# Fitting a nanobody to an XRE family regulator

The surface this nanobody covers lies at the C-terminal end of its target, where a helix and the loops around it offer tyrosine rings, an aspartate and a tail with exposed backbone. The target is an XRE family transcriptional regulator from Eubacteriales, possibly just one domain of it. All structures and binding effects here are computed predictions, with no experimental measurements behind them.

Target sequence: MSLSIELAIKKYLADRGIRQSFVSEKCGFTKQKMYAITSGKQKVTADEYGLICEAVGVPYDYFYNAVSDNNVL

Starting nanobody (VHH): EVQLQESGGGLVQAGGSLRLSCAASGSSISDYTVGWYRQAPGKQREVVAVITTGGKTLYVDSVKGRFTISRDNAKNTVYLQMNSLKPEDTAVYYCNVRSSTYRGSEEWGKGTLVTVSS

Folding the sequences together gives this model.
């Protein structure tokens, strides 16, 4: 129903065939942390969000703009 | 380079209201995503509210319905209206600007203390 920041990141990676391991390596995350974020088990922090945007090469407000109804972080 | 100055923090009783301001100088913030963050003692700094360059607002669940982020580009200032304050809102509040491009800069304010007493 609502697209969260974490699910928007997951969808972006899946749609473009970007491996989560590629993103975790560029961000300095463990694979476990990256999976927890993209599976919705862990909220992305503001610092982690910025690192993910840099890793995939999108503007900093890209995933904020992808959030649907309720506008919840 | 953007420079940020927060103001409006202080001591307030639970149920009260405060309005935080973040005045920017050096350049216009109209092309920046602006956020308010807070850090309670012993905790990591957490996002509270974000307003995008297009004016979309987002809030963490714990403050949604109580806090309102807004911007006034003519005054180069961003606000956080905080209503129905609770002791758990006690923290140092920081404003942050991030360029909307992935190569843009990020700047933080010095922070303003909000203390909510029962």
């Amino acid at each position: 129903m609502s697209l969260s920041i974490e699910l928007a990141i997951k969808k972006y990676l899946a749609d473009r065939g970007i491996r989560q391991s590629f993103v975790s390596e560029k961000c300095g995350f463990t694979k476990q942390k990256m999976y927890a974020i993209t599976s919705g088990k862990q909220k992305v922090t503001a610092d982690e969000y910025g690192l993910i945007c840099e890793a995939v090469g999108v503007p900093y407000d890209y995933f904020y703009n992808a959030v649907s109804d309720n506008n919840v972080l | 380079e953007v420079q940020l100055q927060e103001s409006g923090g202080g001591l307030v009783q639970a149920g009260g209201s405060l309005r935080l301001s973040c005045a920017a100088s050096g350049s216009s913030i109209s092309d920046y995503t602006v956020g308010w963050y807070r850090q309670a003692p012993g905790k990591q700094r957490e996002v509270v509210a974000v307003i995008t360059t297009g004016g979309k607002t987002l809030y963490v669940d714990s403050v949604k319905g109580r806090f309102t982020i807004s911007r006034d580009n003519a005054k180069n200032t961003v606000y956080l209206q905080m209503n129905s304050l609770k002791p758990e809102d006690t923290a140092v509040y920081y404003c942050n600007v991030r360029s909307s491009t992935y190569r843009g800069s990020e700047e933080w304010g010095k922070g303003t203390l909000v203390t909510v007493s029962s």

Numbering runs sequentially along each chain, without an antibody scheme. Target residues are always marked as such; all others are the nanobody's.

At the start, CDR2 lies along the stretch from target D61 to L73, while CDR3 meets target Y60. In each round, a script makes replacements in the incumbent, the best design so far, and the variant is compared with it.

## Round 1: T53→Y, L58→I and Y59→H

In CDR2, T53 hydrogen-bonds to target D61, L58 rests against target Y64, V67, N71 and L73, and Y59 pairs its backbone with target N71 and L73. What happens when all three change?

The variant underperforms in silico. It has no reliable modelled placement, so its new contacts cannot be read, and the blame cannot be divided.

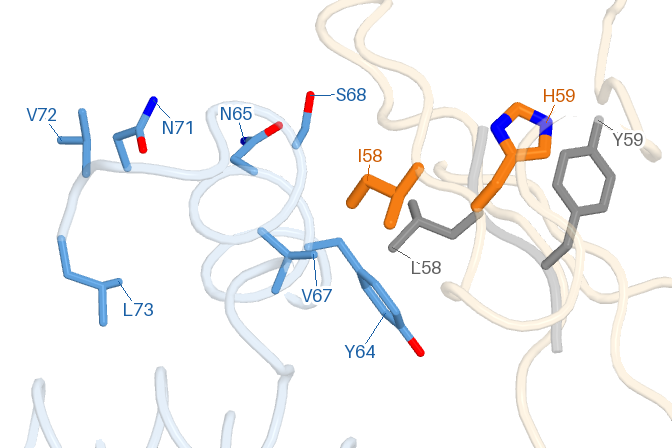
L58→I and Y59→H near target Y64, N71 and L73, with old side chains gray, new ones orange and target residues blue. Each close-up shows one of several predicted models, with close polar atoms joined by dashes; the text counts only contacts that most of the models share.

## Round 2: K56→Y

K56 in CDR2 lies against target N65 and V67 and hydrogen-bonds to their backbone. Can a tyrosine do that job?

The replacement is predicted to destabilize the complex, and the pose becomes uncertain. A flexible lysine can steer its amine toward backbone carbonyls, which a rigid ring probably cannot imitate.

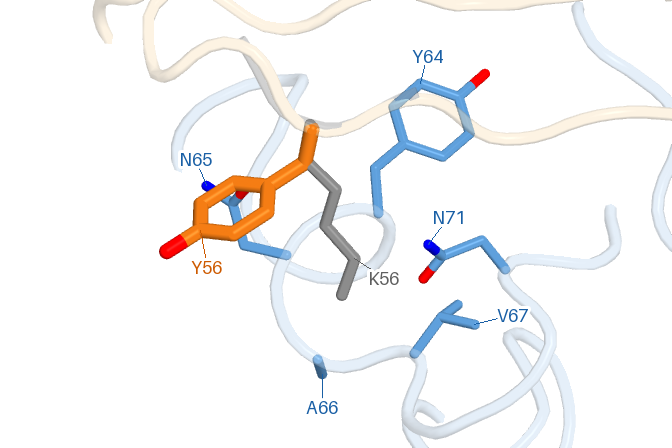
K56→Y near target N65 and V67, with the variant laid onto the earlier pose.

## Round 3: L58→V

L58 sits among target Y64, V67, N71 and L73. How does a shorter hydrophobic side chain fare?

It underperforms in silico, with no trustworthy pose. Valine branches close to the backbone and may not fill the space that leucine does.

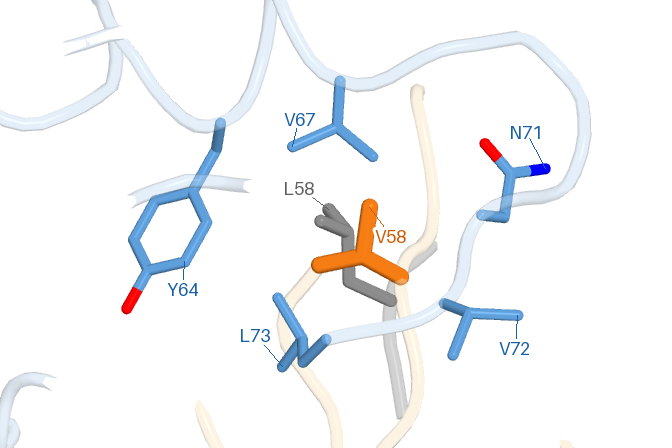
L58→V beside target Y64, V67 and L73.

## Round 4: K56→M, Y102→V and G104→M

K56 bonds to the backbone of target N65 and V67. In CDR3, Y102 grazes target E54 and Y60, and G104 has no lasting contact. Do aliphatic side chains suit these sites?

Together they are predicted to destabilize the complex, leaving its geometry unresolved. Methionine lacks lysine's hydrogen-bonding tip, but the CDR3 replacements could also be responsible.

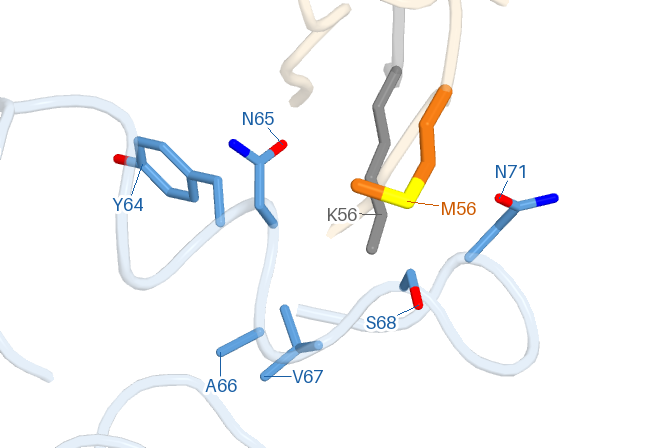
K56→M near target N65, V67 and S68.

## Round 5: L58→A

What if L58, with its contacts to target Y64, V67, N71 and L73, is trimmed to a methyl group?

The alanine variant underperforms in silico and finds no convincing position. As with valine, the likely cost is lost hydrophobic contact between the target's helix and tail.

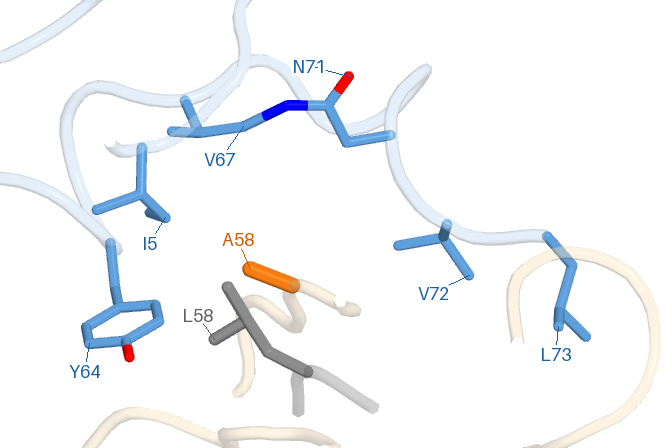
L58→A with target Y64, V67 and L73.

## Round 6: Y102→M

Y102 only brushes target E54 and Y60. Does exchanging its ring for methionine matter?

Predicted stability is essentially unchanged, and the incumbent stays. M102 makes no persistent contact, which suggests that the ring contributes little in this pose.

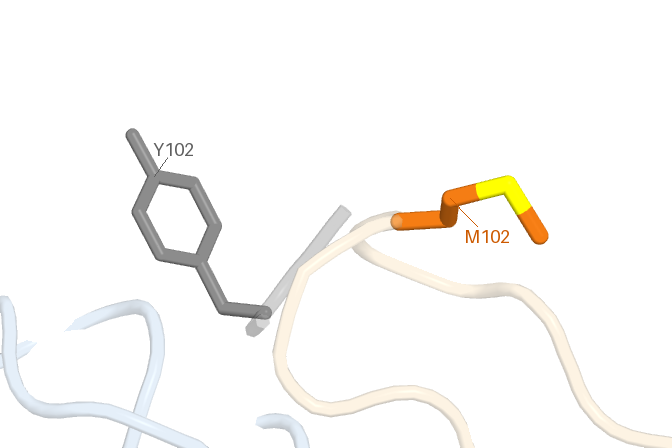
Y102→M, with the old binder laid onto the new pose and no target residue near enough to draw.

## Round 7: V50→T and Y59→F

V50 in CDR2 touches target Y64 and L73, and the backbone of Y59 bonds to target N71 and L73. What comes of adding a hydroxyl at one site and removing one at the other?

The pair is predicted to destabilize the complex, and no dependable pose emerges. Threonine may be too polar for these neighbors, though neither replacement is tested alone.

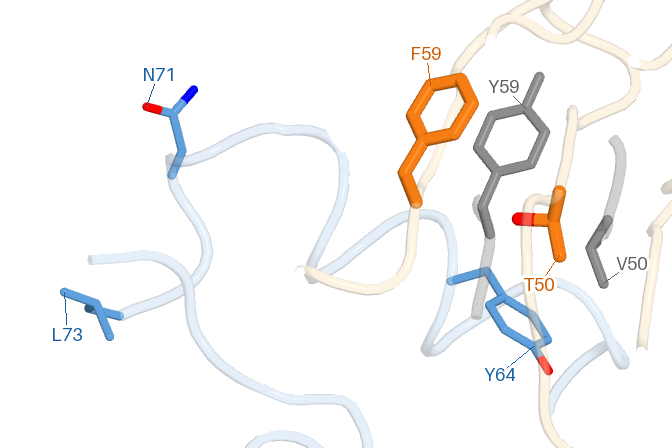
V50→T and Y59→F near target Y64, N71 and L73.

## Round 8: Y59→G

Y59 holds target N71 and L73 through backbone hydrogen bonds. Does it need a side chain at all?

Glycine underperforms in silico, with the binder's placement left in doubt. The contacts alone do not explain this; perhaps the tyrosine helps keep its own backbone in position.

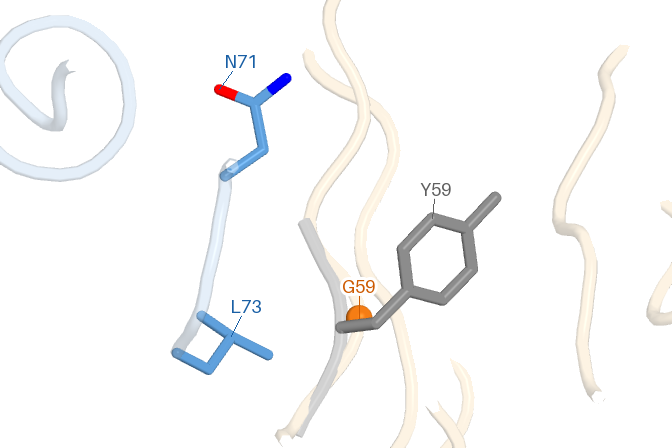
Y59→G near target N71 and L73, with the variant laid onto the earlier pose.

## Round 9: T33→M and S100→M

T33 in CDR1 touches target Y64, and S100 in CDR3 shares a backbone hydrogen bond with target Y60. Is there room for two methionines?

The variant is predicted to destabilize the complex and cannot be placed reliably. Either longer side chain might crowd a close approach.

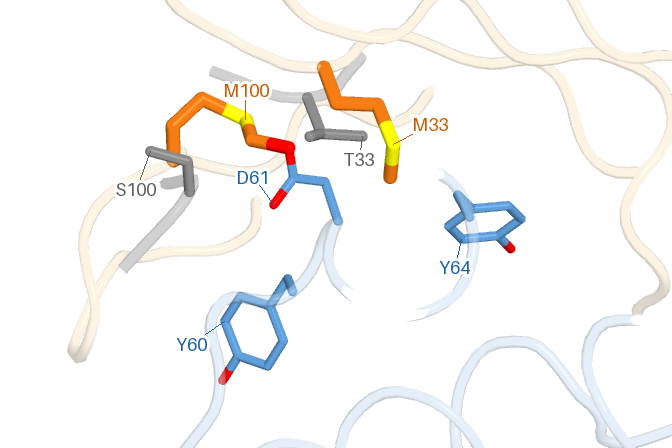
T33→M and S100→M around target Y60, D61 and Y64.

## Round 10: K56→Q, L58→F and S99→L

K56 bonds to target N65 and V67, L58 nestles between target Y64 and the tail, and S99 in CDR3 skims target Y60. How do an amide, a ring and a leucine compare?

In silico, the combination underperforms, and its pose is unsettled. It disturbs two sites already sensitive to single replacements, so it says little about position 99.

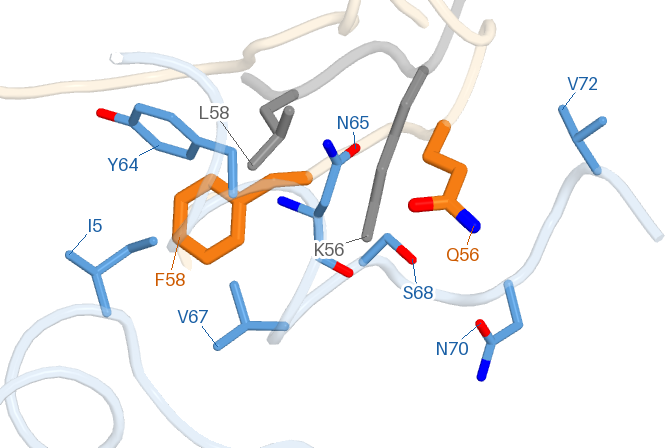
K56→Q and L58→F near target Y64, N65 and V67.

## Round 11: T52→N

T52 in CDR2 lies against target D61 and N65. Does an amide suit these polar neighbors?

Asparagine is predicted to destabilize the complex, with no firm pose to inspect. Losing threonine's methyl group may cost nonpolar contact that the amide cannot repay.

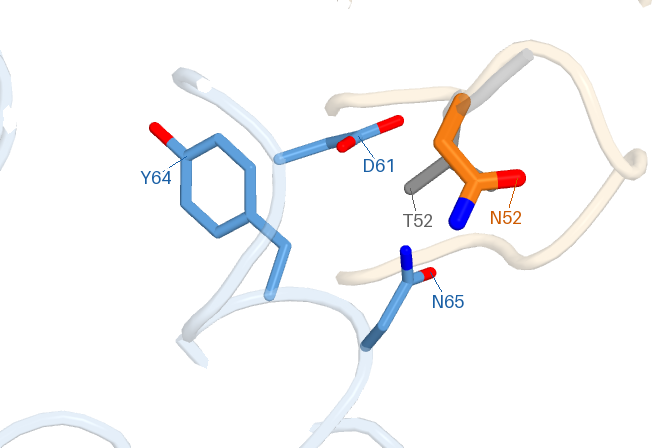
T52→N near target D61, Y64 and N65, with the variant laid onto the earlier pose.

## Round 12: K56→V, S99→L and Y102→L

K56 reaches the backbone of target N65 and V67, while S99 and Y102 sit at the fringe of target Y60. What do three branched hydrophobic residues bring?

They underperform in silico, and the arrangement is again uncertain. No replacement is isolated, but every variant lacking K56 has fared worse, consistent with a role for its amine.

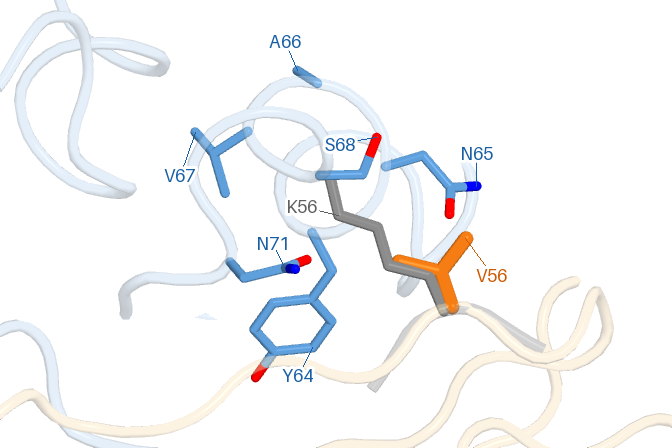
K56→V beside target N65, V67 and S68.

## Round 13: T33→F, T53→Y and T101→L

T33 contacts target Y64, T53 hydrogen-bonds to target D61, and T101 in CDR3 lightly meets target Y60. Can these threonines give way to bulkier residues?

The prediction is a destabilized complex, without a credible pose. Two new rings could crowd the area around target D61, though the cause remains unassigned.

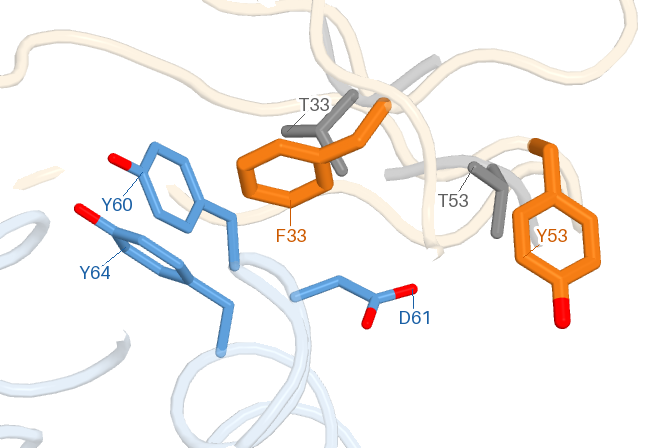
T33→F and T53→Y near target Y60, D61 and Y64.

## Round 14: Y59→I and G104→P

Y59 pairs with the backbone of target N71 and L73, while G104 has no regular partner. What is the effect of two residues that restrict the backbone?

This variant underperforms in silico, its placement unclear. Isoleucine may support the tail pairing poorly, or proline may bend CDR3 unfavorably.

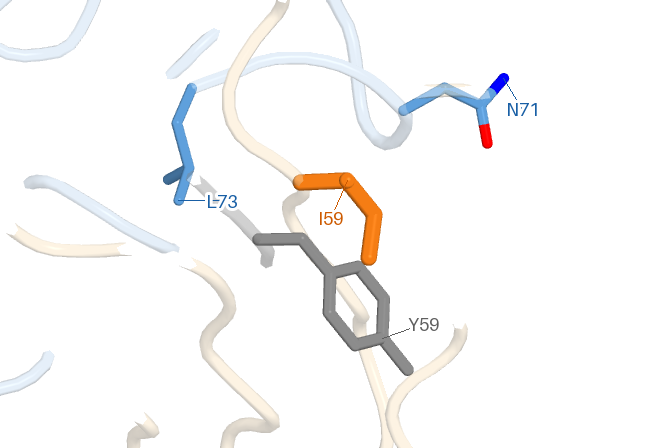
Y59→I next to target N71 and L73.

## Round 15: R98→M and S105→W

In CDR3, R98 leans on target Y60, and S105 has no consistent contact. How does the loop respond to methionine and tryptophan?

The pair is predicted to stabilize the complex, and this variant becomes the incumbent. M98 touches target Y60, D61 and Y64. W105 lies against target A46, Y49, G50 and Y60 and hydrogen-bonds to the backbone of target A46.

The pose also shifts. Framework Q44 meets target T45, and R45 pairs backbones with target A46. T33 moves from target Y64 to D61, V50 leaves target L73, and T53 loses its bond to target D61. Broader nonpolar contact around the target's tyrosines plausibly outweighs these losses, but neither replacement can claim the credit alone.

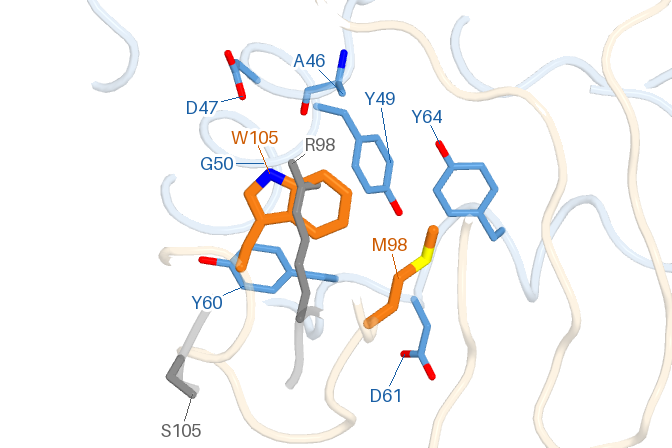
R98→M and S105→W among target A46, Y49, Y60 and Y64.

## Round 16: T57→R

T57 in CDR2 makes only glancing contact with target N71. Does a long, positive side chain change anything?

The variant performs about the same in silico and is not kept. R57 remains just as peripheral, and a new contact between framework K64 and target V72 brings no evident benefit.

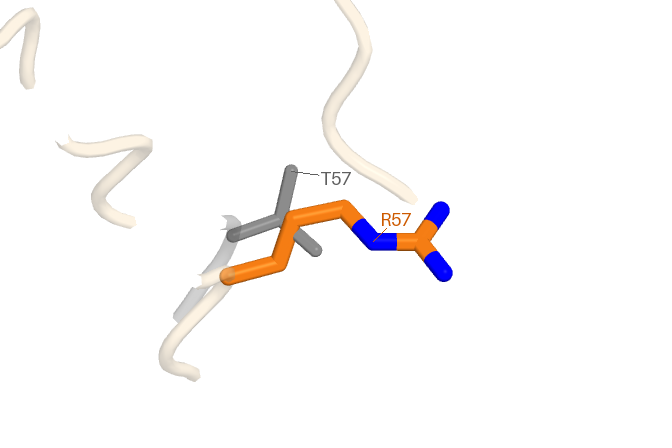
T57→R, with no target residue close enough to draw.

## Round 17: E106→V

E106 in CDR3 sits close to target E54, another negative charge. What happens with valine there?

The complex is predicted to be stabilized by a large margin, giving a new incumbent. V106 settles against target Y60. Framework Y37 gains a hydrogen bond to target Y64, and S100 gains one to target D61, while W105 lets go of target G50 and Y60.

This single replacement probably helps twice, by removing charge repulsion and by offering a nonpolar surface to an aromatic ring.

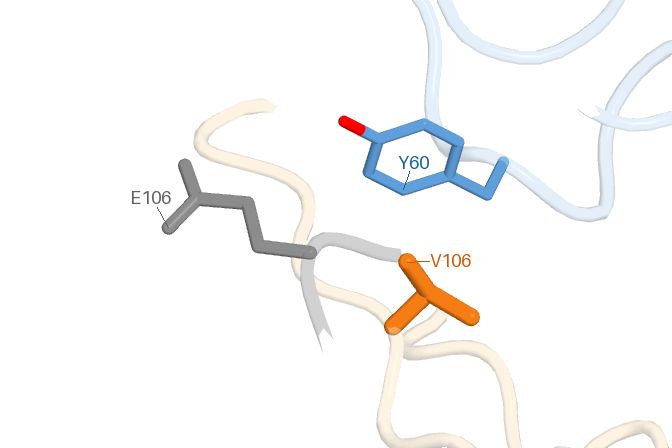
E106→V beside target Y60, with the old binder laid onto the new pose.

## Round 18: T33→S, Y59→N and S100→T

T33 and S100 now both hydrogen-bond to target D61, and Y59 pairs backbones with target L73. Are these polar replacements interchangeable with the originals?

The variant underperforms in silico. S33 and N59 keep their predecessors' bonds, but T100 only grazes target P59 and D61. The bond from Y37 to target Y64 disappears, as does the contact of V106 with target Y60. Threonine's extra methyl may unsettle CDR3, although the other replacements could contribute.

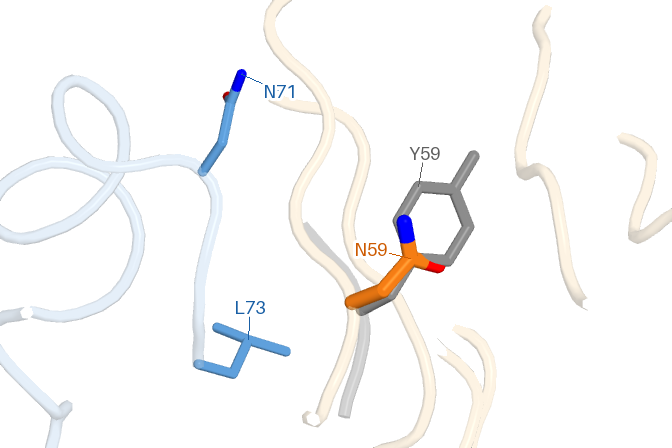
Y59→N near target N71 and L73.

## Round 19: T52→L, T57→K and S99→T

In the incumbent's pose, T52 just skirts target N65, T57 brushes target N71, and S99 lightly meets target P59, Y60 and D61. What follows from enlarging all three?

The variant outperforms the incumbent in silico and takes its place. L52 rests on target Y64 and N65, and K56 gains a hydrogen bond to the backbone of target S68. K57 and T99 stay marginal.

Leucine's added nonpolar contact is the likeliest explanation, though it is not isolated. That reading would fit the poorer showing of polar asparagine at position 52, albeit in the earlier pose.

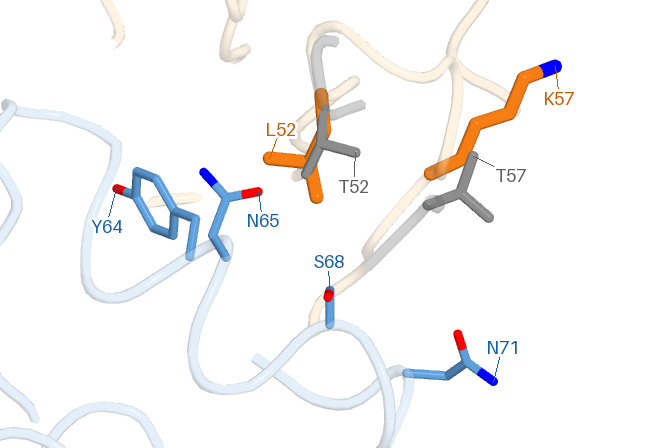
T52→L and T57→K near target Y64, N65, S68 and N71.

## The resulting design

The best design is the one from round 19, carrying T52→L, T57→K, R98→M, S99→T, S105→W and E106→V. It far outperforms the starting nanobody in silico, and its interface is predicted with confidence.

Final sequence: EVQLQESGGGLVQAGGSLRLSCAASGSSISDYTVGWYRQAPGKQREVVAVILTGGKKLYVDSVKGRFTISRDNAKNTVYLQMNSLKPEDTAVYYCNVMTSTYRGWVEWGKGTLVTVSS

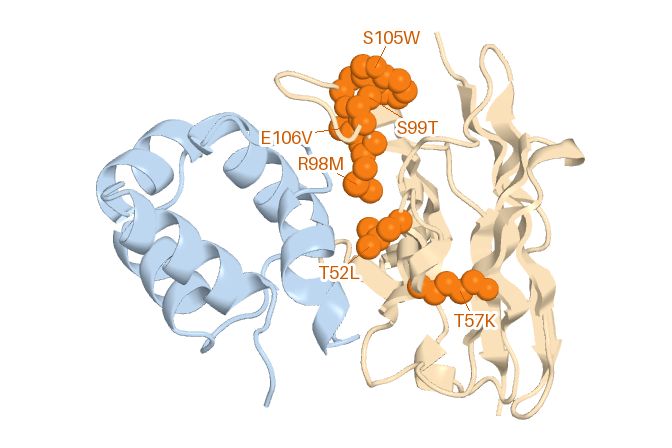
The whole final complex, with the target pale blue, the binder pale orange and side chains that differ from the start as orange spheres.

## What this target wants from a binder

The predictions favor nonpolar cover for the target's two central tyrosines. Target Y64 is surrounded by V47, V50, L52, L58 and M98, with Y37 supplying a hydrogen bond, while target Y60 takes M98 and V106. Between them in sequence, target D61 suits small hydroxyl donors, here T33 and S100.

Toward the target's tail, the models prefer the original residues: leucine at 58 for its fit, tyrosine at 59 with its backbone paired to target L73, and lysine at 56 reaching target S68 and N71. Framework K64 also bonds to the backbone of target N71.

On the other side, Y37, R45 and W108 meet target A46, and R45 forms a salt bridge with target D47. W105 arrives with an improvement but is not among the final design's main contacts, so the need for it is uncertain.

Above all, the predictions argue against a negative charge at 106, near target E54. They also disfavor shrinking L58, replacing K56 or Y59, and asparagine at 52, and, less certainly, bulkier residues at 33 and 100. Single replacements at the peripheral positions 57 and 102 make little computed difference.